Engineer: The target is thioredoxin from a Clostridiales bacterium.

Target sequence: MKDIVYLTDETYESEVMGAEVPVLVDFYADWCGPCKMIGPVIEELAAKYEGKAKICKINIDEQRKLAIANKVMSIPTLFFIKDGEVKERISGALPQNVLEEKLDALITI

Starting binder: DELAELLKELREMIAEEGGALLFYDPGEGTVVVILYDEEDPDDAIRIEARKGDKKWKKEIKKAKKKYRKELVDLVERFIEVWMRQ

The two are predicted to dock like this:
Amino acid sequence: MKDIVYLTDETYESEVMGAEVPVLVDFYADWCGPCKMIGPVIEELAAKYEGKAKICKINIDEQRKLAIANKVMSIPTLFFIKDGEVKERISGALPQNVLEEKLDALITI
Amino acid sequence: DELAELLKELREMIAEEGGALLFYDPGEGTVVVILYDEEDPDDAIRIEARKGDKKWKKEIKKAKKKYRKELVDLVERFIEVWMRQ
Repeated sequence: MKDIVYLTDETYESEVMGAEVPVLVDFYADWCGPCKMIGPVIEELAAKYEGKAKICKINIDEQRKLAIANKVMSIPTLFFIKDGEVKERISGALPQNVLEEKLDALITI
Repeated sequence: DELAELLKELREMIAEEGGALLFYDPGEGTVVVILYDEEDPDDAIRIEARKGDKKWKKEIKKAKKKYRKELVDLVERFIEVWMRQ
């Protein structure tokens, strides 16, 4: 039933590249106010899209290599991934309906 | 304004040459910069600047010894101007 997957340098490739469903990755930090504001939305998406999409988070303070490798320069930043390819990256807090539209689009392609 | 111009200049330098991640949200009381060298990304320097705190200057001093002068100077100016806002 779960849940948000918290990625590390060690698990990123297997969890993202090995996923058979679309992946949403939320890059965040504990000091980021807007990141905290979208936290409940991310939790709701994890529940709603169970089995349809994998919802992941990356703490940029703990996983600096991932932030550097992916050129994440603002937070929150969301990656929308399908078949191991980043289809879209968006910076900022977005309304839940926008995030759902983007996930639904990835599910149907 | 001066902060907006510095932000633009800093973002352009980062986009063209790399070497930093800048985490800045207007209205937040914290700016975080991670300075790195692509040849040695494990040895990055994290600079956290909070309004009213001068501890970030120690990390700038370390960064000036390790990273490109133009980039570090621009980061320093950005934080200084942001602190006055």

All structures and effects on binding here are computed predictions, not laboratory measurements.

The first binder mutant is A20Y+D42A. What does it change?

Analyst: Binder A20, on strand 1, grazes target M73, while loop residue D42 forms a salt bridge with target K65. The pair is predicted to be harmful, so the starting binder remains the baseline. The mutant has no reliable placement on the target. Losing the charge pair may matter, but so may the added bulk at position 20.

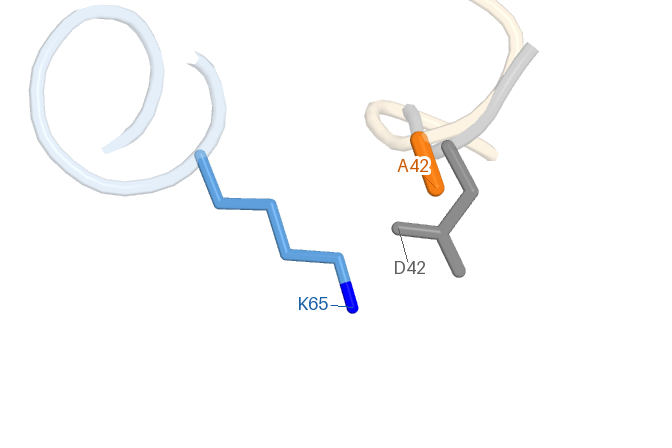
D42A near target K65, overlaid on the earlier pose, with the old side chain gray, the new one orange and target residues blue. Dashes in these pictures mark polar contacts in a single prediction; the text follows the consensus of the predictions, so the two can differ.

Engineer: What about L22F+V32T+Y67E?

Analyst: Binder L22 on strand 1 brushes target M73, V32 on strand 2 rests against target W31, and loop residue Y67 has no lasting contact. Predicted affinity falls, and the binding geometry is uncertain. A polar threonine may suit the tryptophan ring less well than valine, though no swap is isolated.

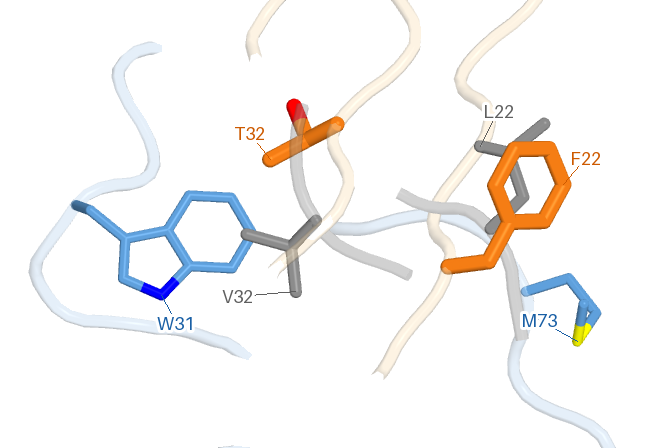
L22F and V32T with target W31 and M73.

Engineer: How does L21H+F23M+Y36P fare?

Analyst: Binder L21, on strand 1, touches target A67, I68 and K71. Nearby F23 lies against target W31, I60 and V72 through I75, and Y36 on strand 2 meets target I68. The predicted effect is negative, with no dependable complex. Proline lacks a backbone NH and could disrupt the strand, but the other swaps also alter packing residues.

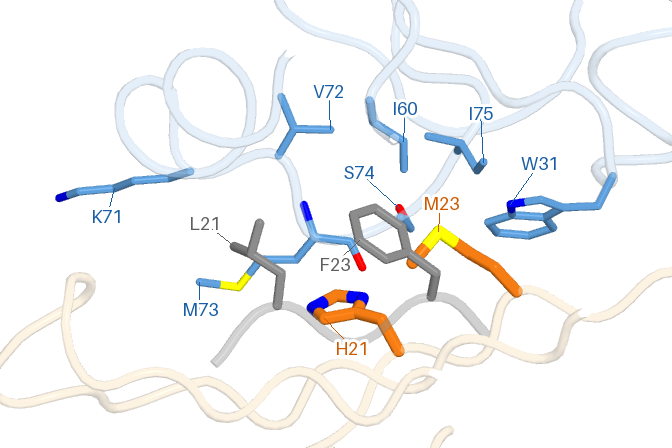
F23M and L21H with target W31, I60 and K71 through I75.

Engineer: And E28R+D42F+R46Q?

Analyst: Binder loop residue E28 skims target W31, G33 and P34, and D42 pairs with target K65. R46, on strand 3, forms a salt bridge with target D61 but sits near the like charge of target R64. The combination is predicted to be damaging. No clear binding mode emerges, perhaps because both salt bridges are removed.

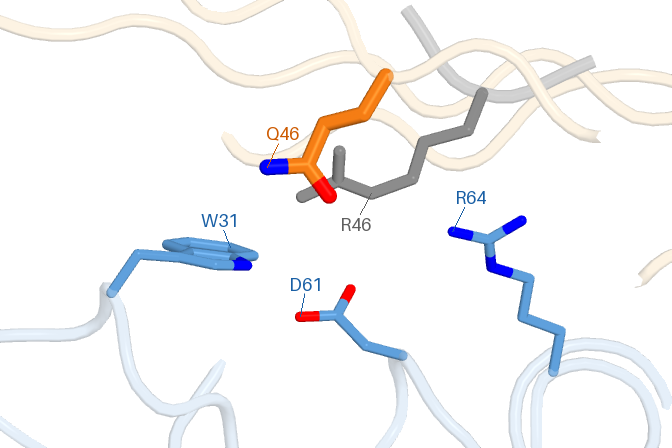
R46Q with target W31, D61 and R64.

Engineer: What happens with F23H+I45D?

Analyst: Binder F23 occupies the patch around target W31, I60 and I75, while I45 on strand 3 has no regular partner on the target. Predicted affinity rises, and this becomes the baseline.

The binder shifts. H23 lies against target W31, C32 and P34 and hydrogen bonds to the backbone of target I75. Binder L22 gains a backbone-to-backbone hydrogen bond with target M73, which binder A15 now touches, and L21 leaves target A67 and I68 for S74. Histidine plausibly fits because it combines a flat ring with a hydrogen-bonding nitrogen, although I45D may contribute.

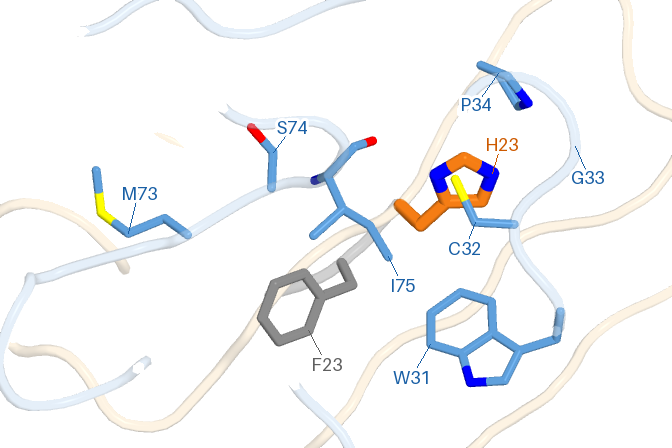
F23H with target W31 through P34 and M73 through I75.

Engineer: From there, what does V32A+Y36Q+P41T do?

Analyst: Binder V32 contacts target W31, Y36 contacts target I68, and loop residue P41 meets target K65 and I68. This mutant is expected to reduce affinity sharply. Its position on the target is unresolved, but smaller or more polar side chains could strip away nonpolar packing at several places at once.

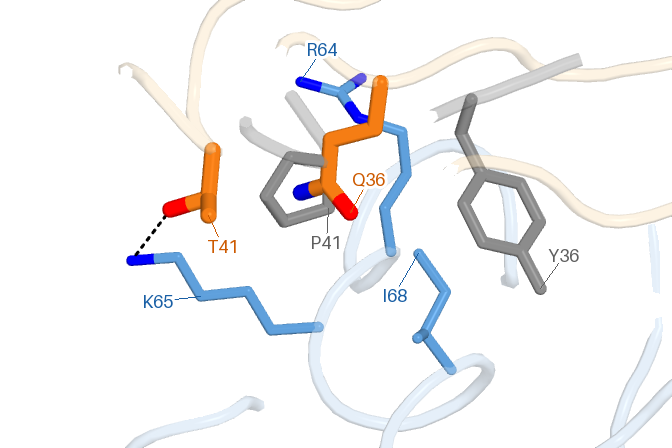
P41T and Y36Q with target R64, K65 and I68.

Engineer: What about L21Y+E28L?

Analyst: Binder L21 now runs along target V72 through I75, and E28 hydrogen bonds to the backbone of target G33. The predicted effect is strongly negative, leaving no trustworthy arrangement to inspect. Tyrosine may be too bulky at 21, and leucine at 28 cannot make a side-chain hydrogen bond.

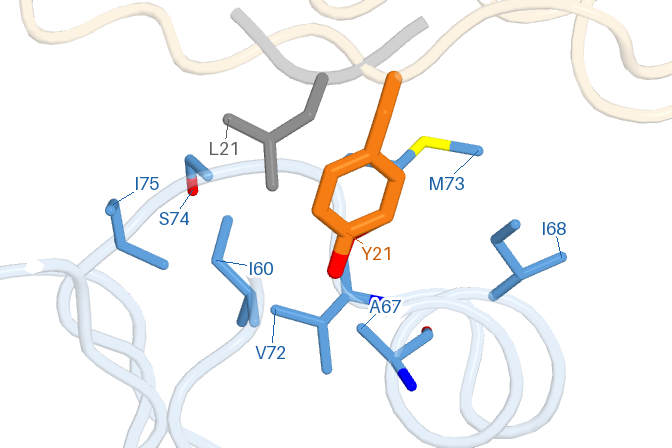
L21Y with target I60, A67, I68 and V72 through I75.

Engineer: How does A15F+H23L+V32Y compare?

Analyst: Binder A15 on helix 1 touches target M73, H23 bonds to the backbone of target I75, and both H23 and V32 lean on target W31. The set is predicted to be harmful, and the binder finds no convincing placement. Leucine gives up histidine's hydrogen bond, while the new rings may crowd the interface.

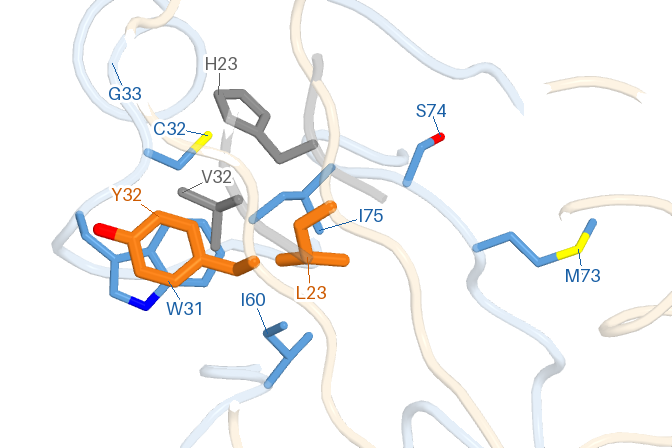
H23L and V32Y with target W31 through G33, I60 and M73 through I75.

Engineer: And G19Y alone?

Analyst: Binder G19 sits in a loop without a stable target contact. The swap is predicted to be helpful and joins the baseline. Y19 reaches target I68, while binder Y36 gains packing with target R64 and D42 gains a backbone hydrogen bond to it. The ring probably covers nonpolar surface that glycine cannot reach.

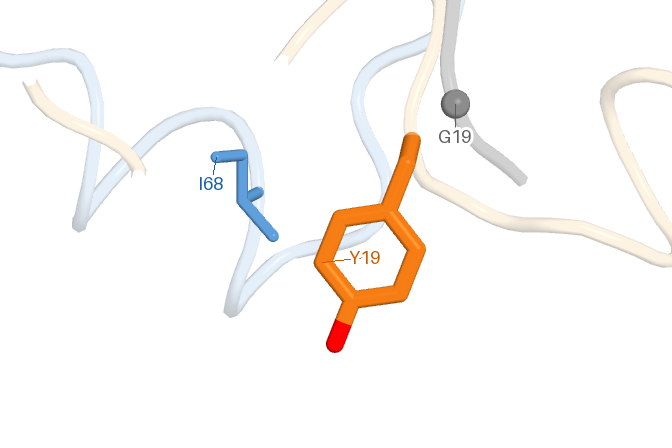
G19Y with target I68.

Engineer: What does Y67E do by itself?

Analyst: Binder Y67 makes no persistent contact with the target. Predicted affinity rises greatly, so the swap is kept. E67 makes none either. Elsewhere, binder P41 gains a backbone hydrogen bond to target R64, while L21 loses target V72 and A44 loses its packing with target R64. These contacts don't explain so large a gain. The same swap was part of L22F+V32T+Y67E, so an unfavorable combination need not condemn each member.

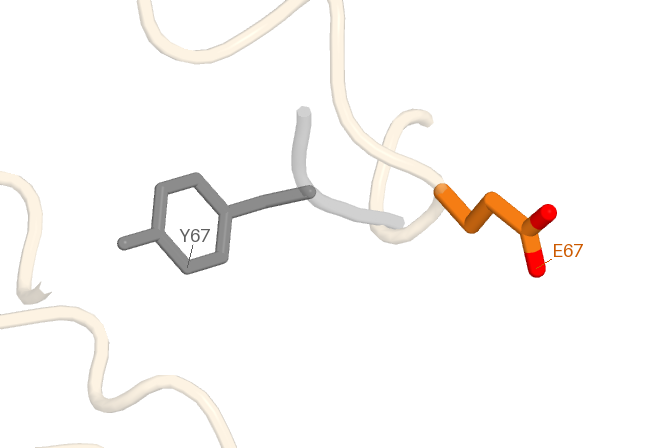
Y67E, with the old binder overlaid on the new pose and no target residue close enough to draw.

Engineer: What about L22N+H23N+Y36F?

Analyst: Binder L22 pairs its backbone with target M73, H23 sits against target W31, C32 and P34, and Y36 touches target R64 and I68. This mutant is predicted to be severely damaging. N22 adds hydrogen bonds to the backbone of target M73 and I75, and F36 keeps its partners. However, N23 loses target P34, binder A15 loses target M73, and binder L21 loses target S74. The extra hydrogen bonds may not repay the lost packing and the cost of taking polar groups out of water.

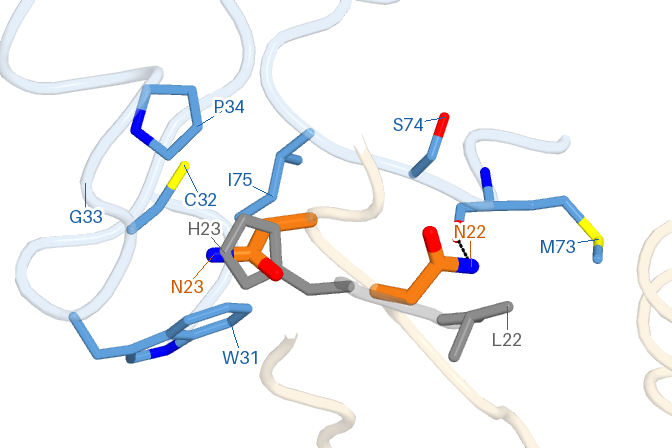
H23N and L22N with target W31 through P34 and M73 through I75.

Engineer: And E59L?

Analyst: Binder E59, on helix 2, has no sustained target contact. The swap is predicted to be harmless but brings no gain, so the baseline stays. L59 doesn't engage the target either, which probably explains the indifference.

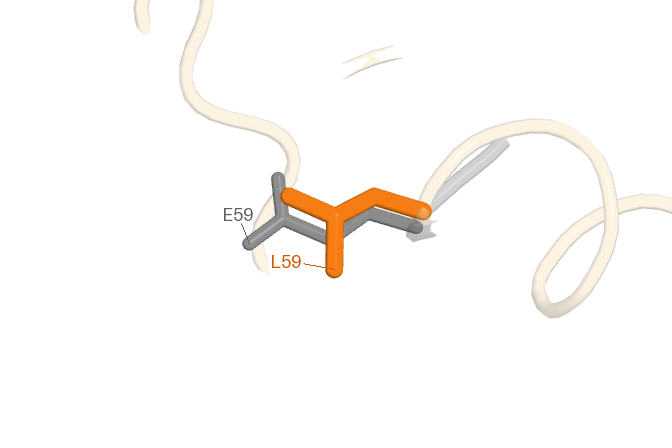
E59L, with no target residue near enough to show.

Engineer: How does Y24F+E28N+A44V fare?

Analyst: Binder Y24 on strand 1 has no consistent target partner, E28 grazes target G33, and A44 on strand 3 only brushes target R64. The combination is expected to enhance affinity, and all three swaps carry forward. F24 and N28 behave much like their predecessors, but V44 now packs against target R64. Binder D42 forms a salt bridge with that arginine, and H23 regains its bond to target I75, though Y36 and P41 give up some contacts. Valine may better support the arginine's nonpolar stem, but its share isn't isolated.

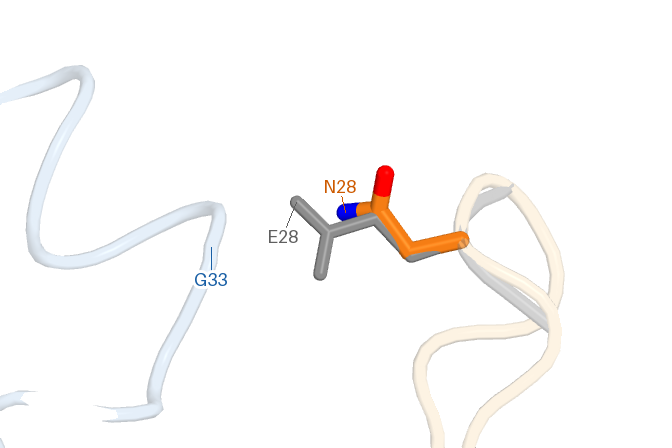
E28N with target G33.

Engineer: What happens with Y19N+P41V+W56Y?

Analyst: Binder Y19 rests on target I68, P41 touches target K65, and W56 on helix 2 has no steady partner there. The swaps are predicted to be tolerated, with little change, and aren't kept. N19 hardly reaches target I68, while V41 retains target K65 and adds a backbone hydrogen bond to target R64. The loss and gain may cancel.

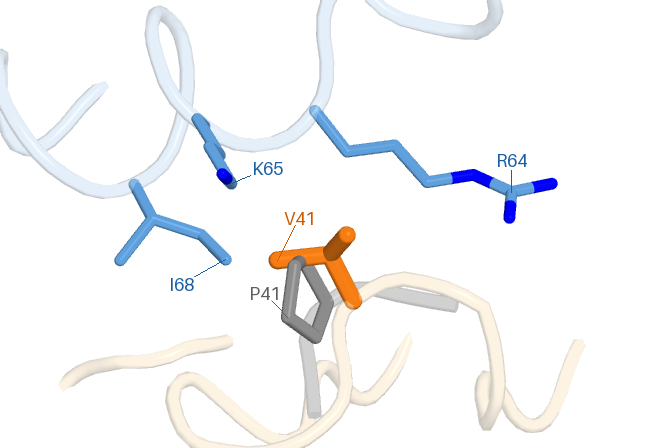
P41V with target R64, K65 and I68.

Engineer: What about H23Y?

Analyst: Binder H23 contacts target W31, C32 and P34 and bonds to the backbone of target I75. Predicted affinity falls. Y23 keeps the packing partners but bonds to the backbone of target G33 instead. Binder D25 loses target P34 and V44 loses target R64, although Y36 and P41 pick up that arginine. The longer side chain probably cannot reproduce histidine's geometry.

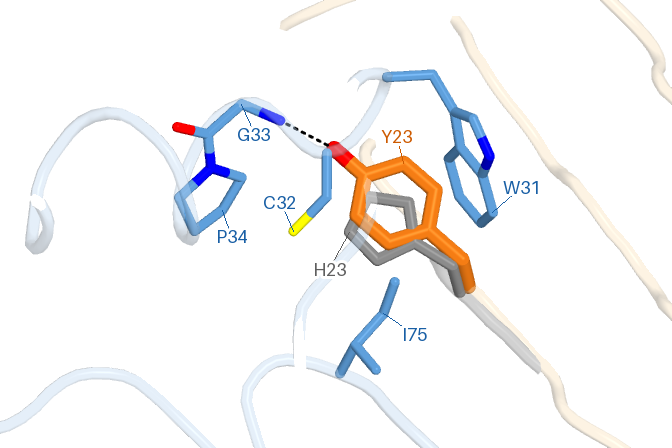
H23Y with target W31 through P34 and I75.

Engineer: And L21F?

Analyst: Binder L21 lies along target V72, M73 and S74. The swap is predicted to be very harmful. F21 reaches target W31, I60 and I75 while keeping M73 and S74. Meanwhile, binder H23 loses its bond to target I75, D25 loses target P34, and I34 loses target W31. The larger ring seems to win its contacts by displacing its neighbors.

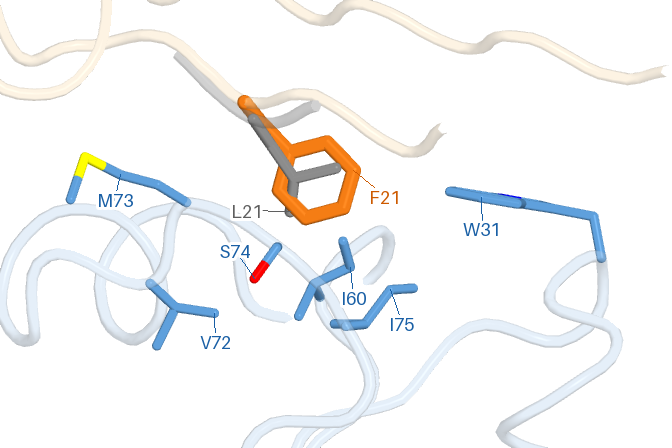
L21F with target W31, I60 and V72 through I75.

Engineer: Which design comes out best overall?

Analyst: The binder carrying G19Y+F23H+Y24F+E28N+A44V+I45D+Y67E. Its predicted affinity is far above that of the start, and its interface is modelled with confidence.

Final binder: DELAELLKELREMIAEEGYALLHFDPGNGTVVVILYDEEDPDDVDRIEARKGDKKWKKEIKKAKKKERKELVDLVERFIEVWMRQ

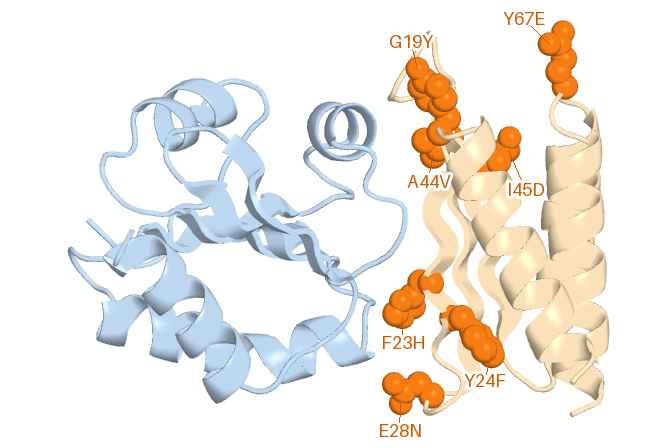
The whole final complex, with the target pale blue, the binder pale orange and side chains that differ from the start as orange spheres.

Engineer: What does this target want from a binder?

Analyst: The predictions favor a strand laid along target V72 through I75, with the backbone of binder position 22 bonded to target M73. They prefer leucine at 21 and histidine at 23, which fits against target W31, C32 and P34 while reaching the backbone of I75.

Around that core, they favor nonpolar packing: binder I14 and A15 on target M73, V32 and I34 on target W31, and Y19 and Y36 on target I68, although Y19 appears replaceable in combination. Binder R46 also rests on target W31. At the edge, target R64 accepts an acidic residue at binder position 42 and a small hydrophobic one at 44. Glutamate at binder position 67 is favored for reasons the contacts don't reveal.

The clearest things to avoid are phenylalanine at 21 and tyrosine at 23. Combined swaps also argue, less directly, against replacing binder L22, V32 or Y36. In these predictions, an added contact is worth little if it disturbs the packing around target W31, P34 and M73.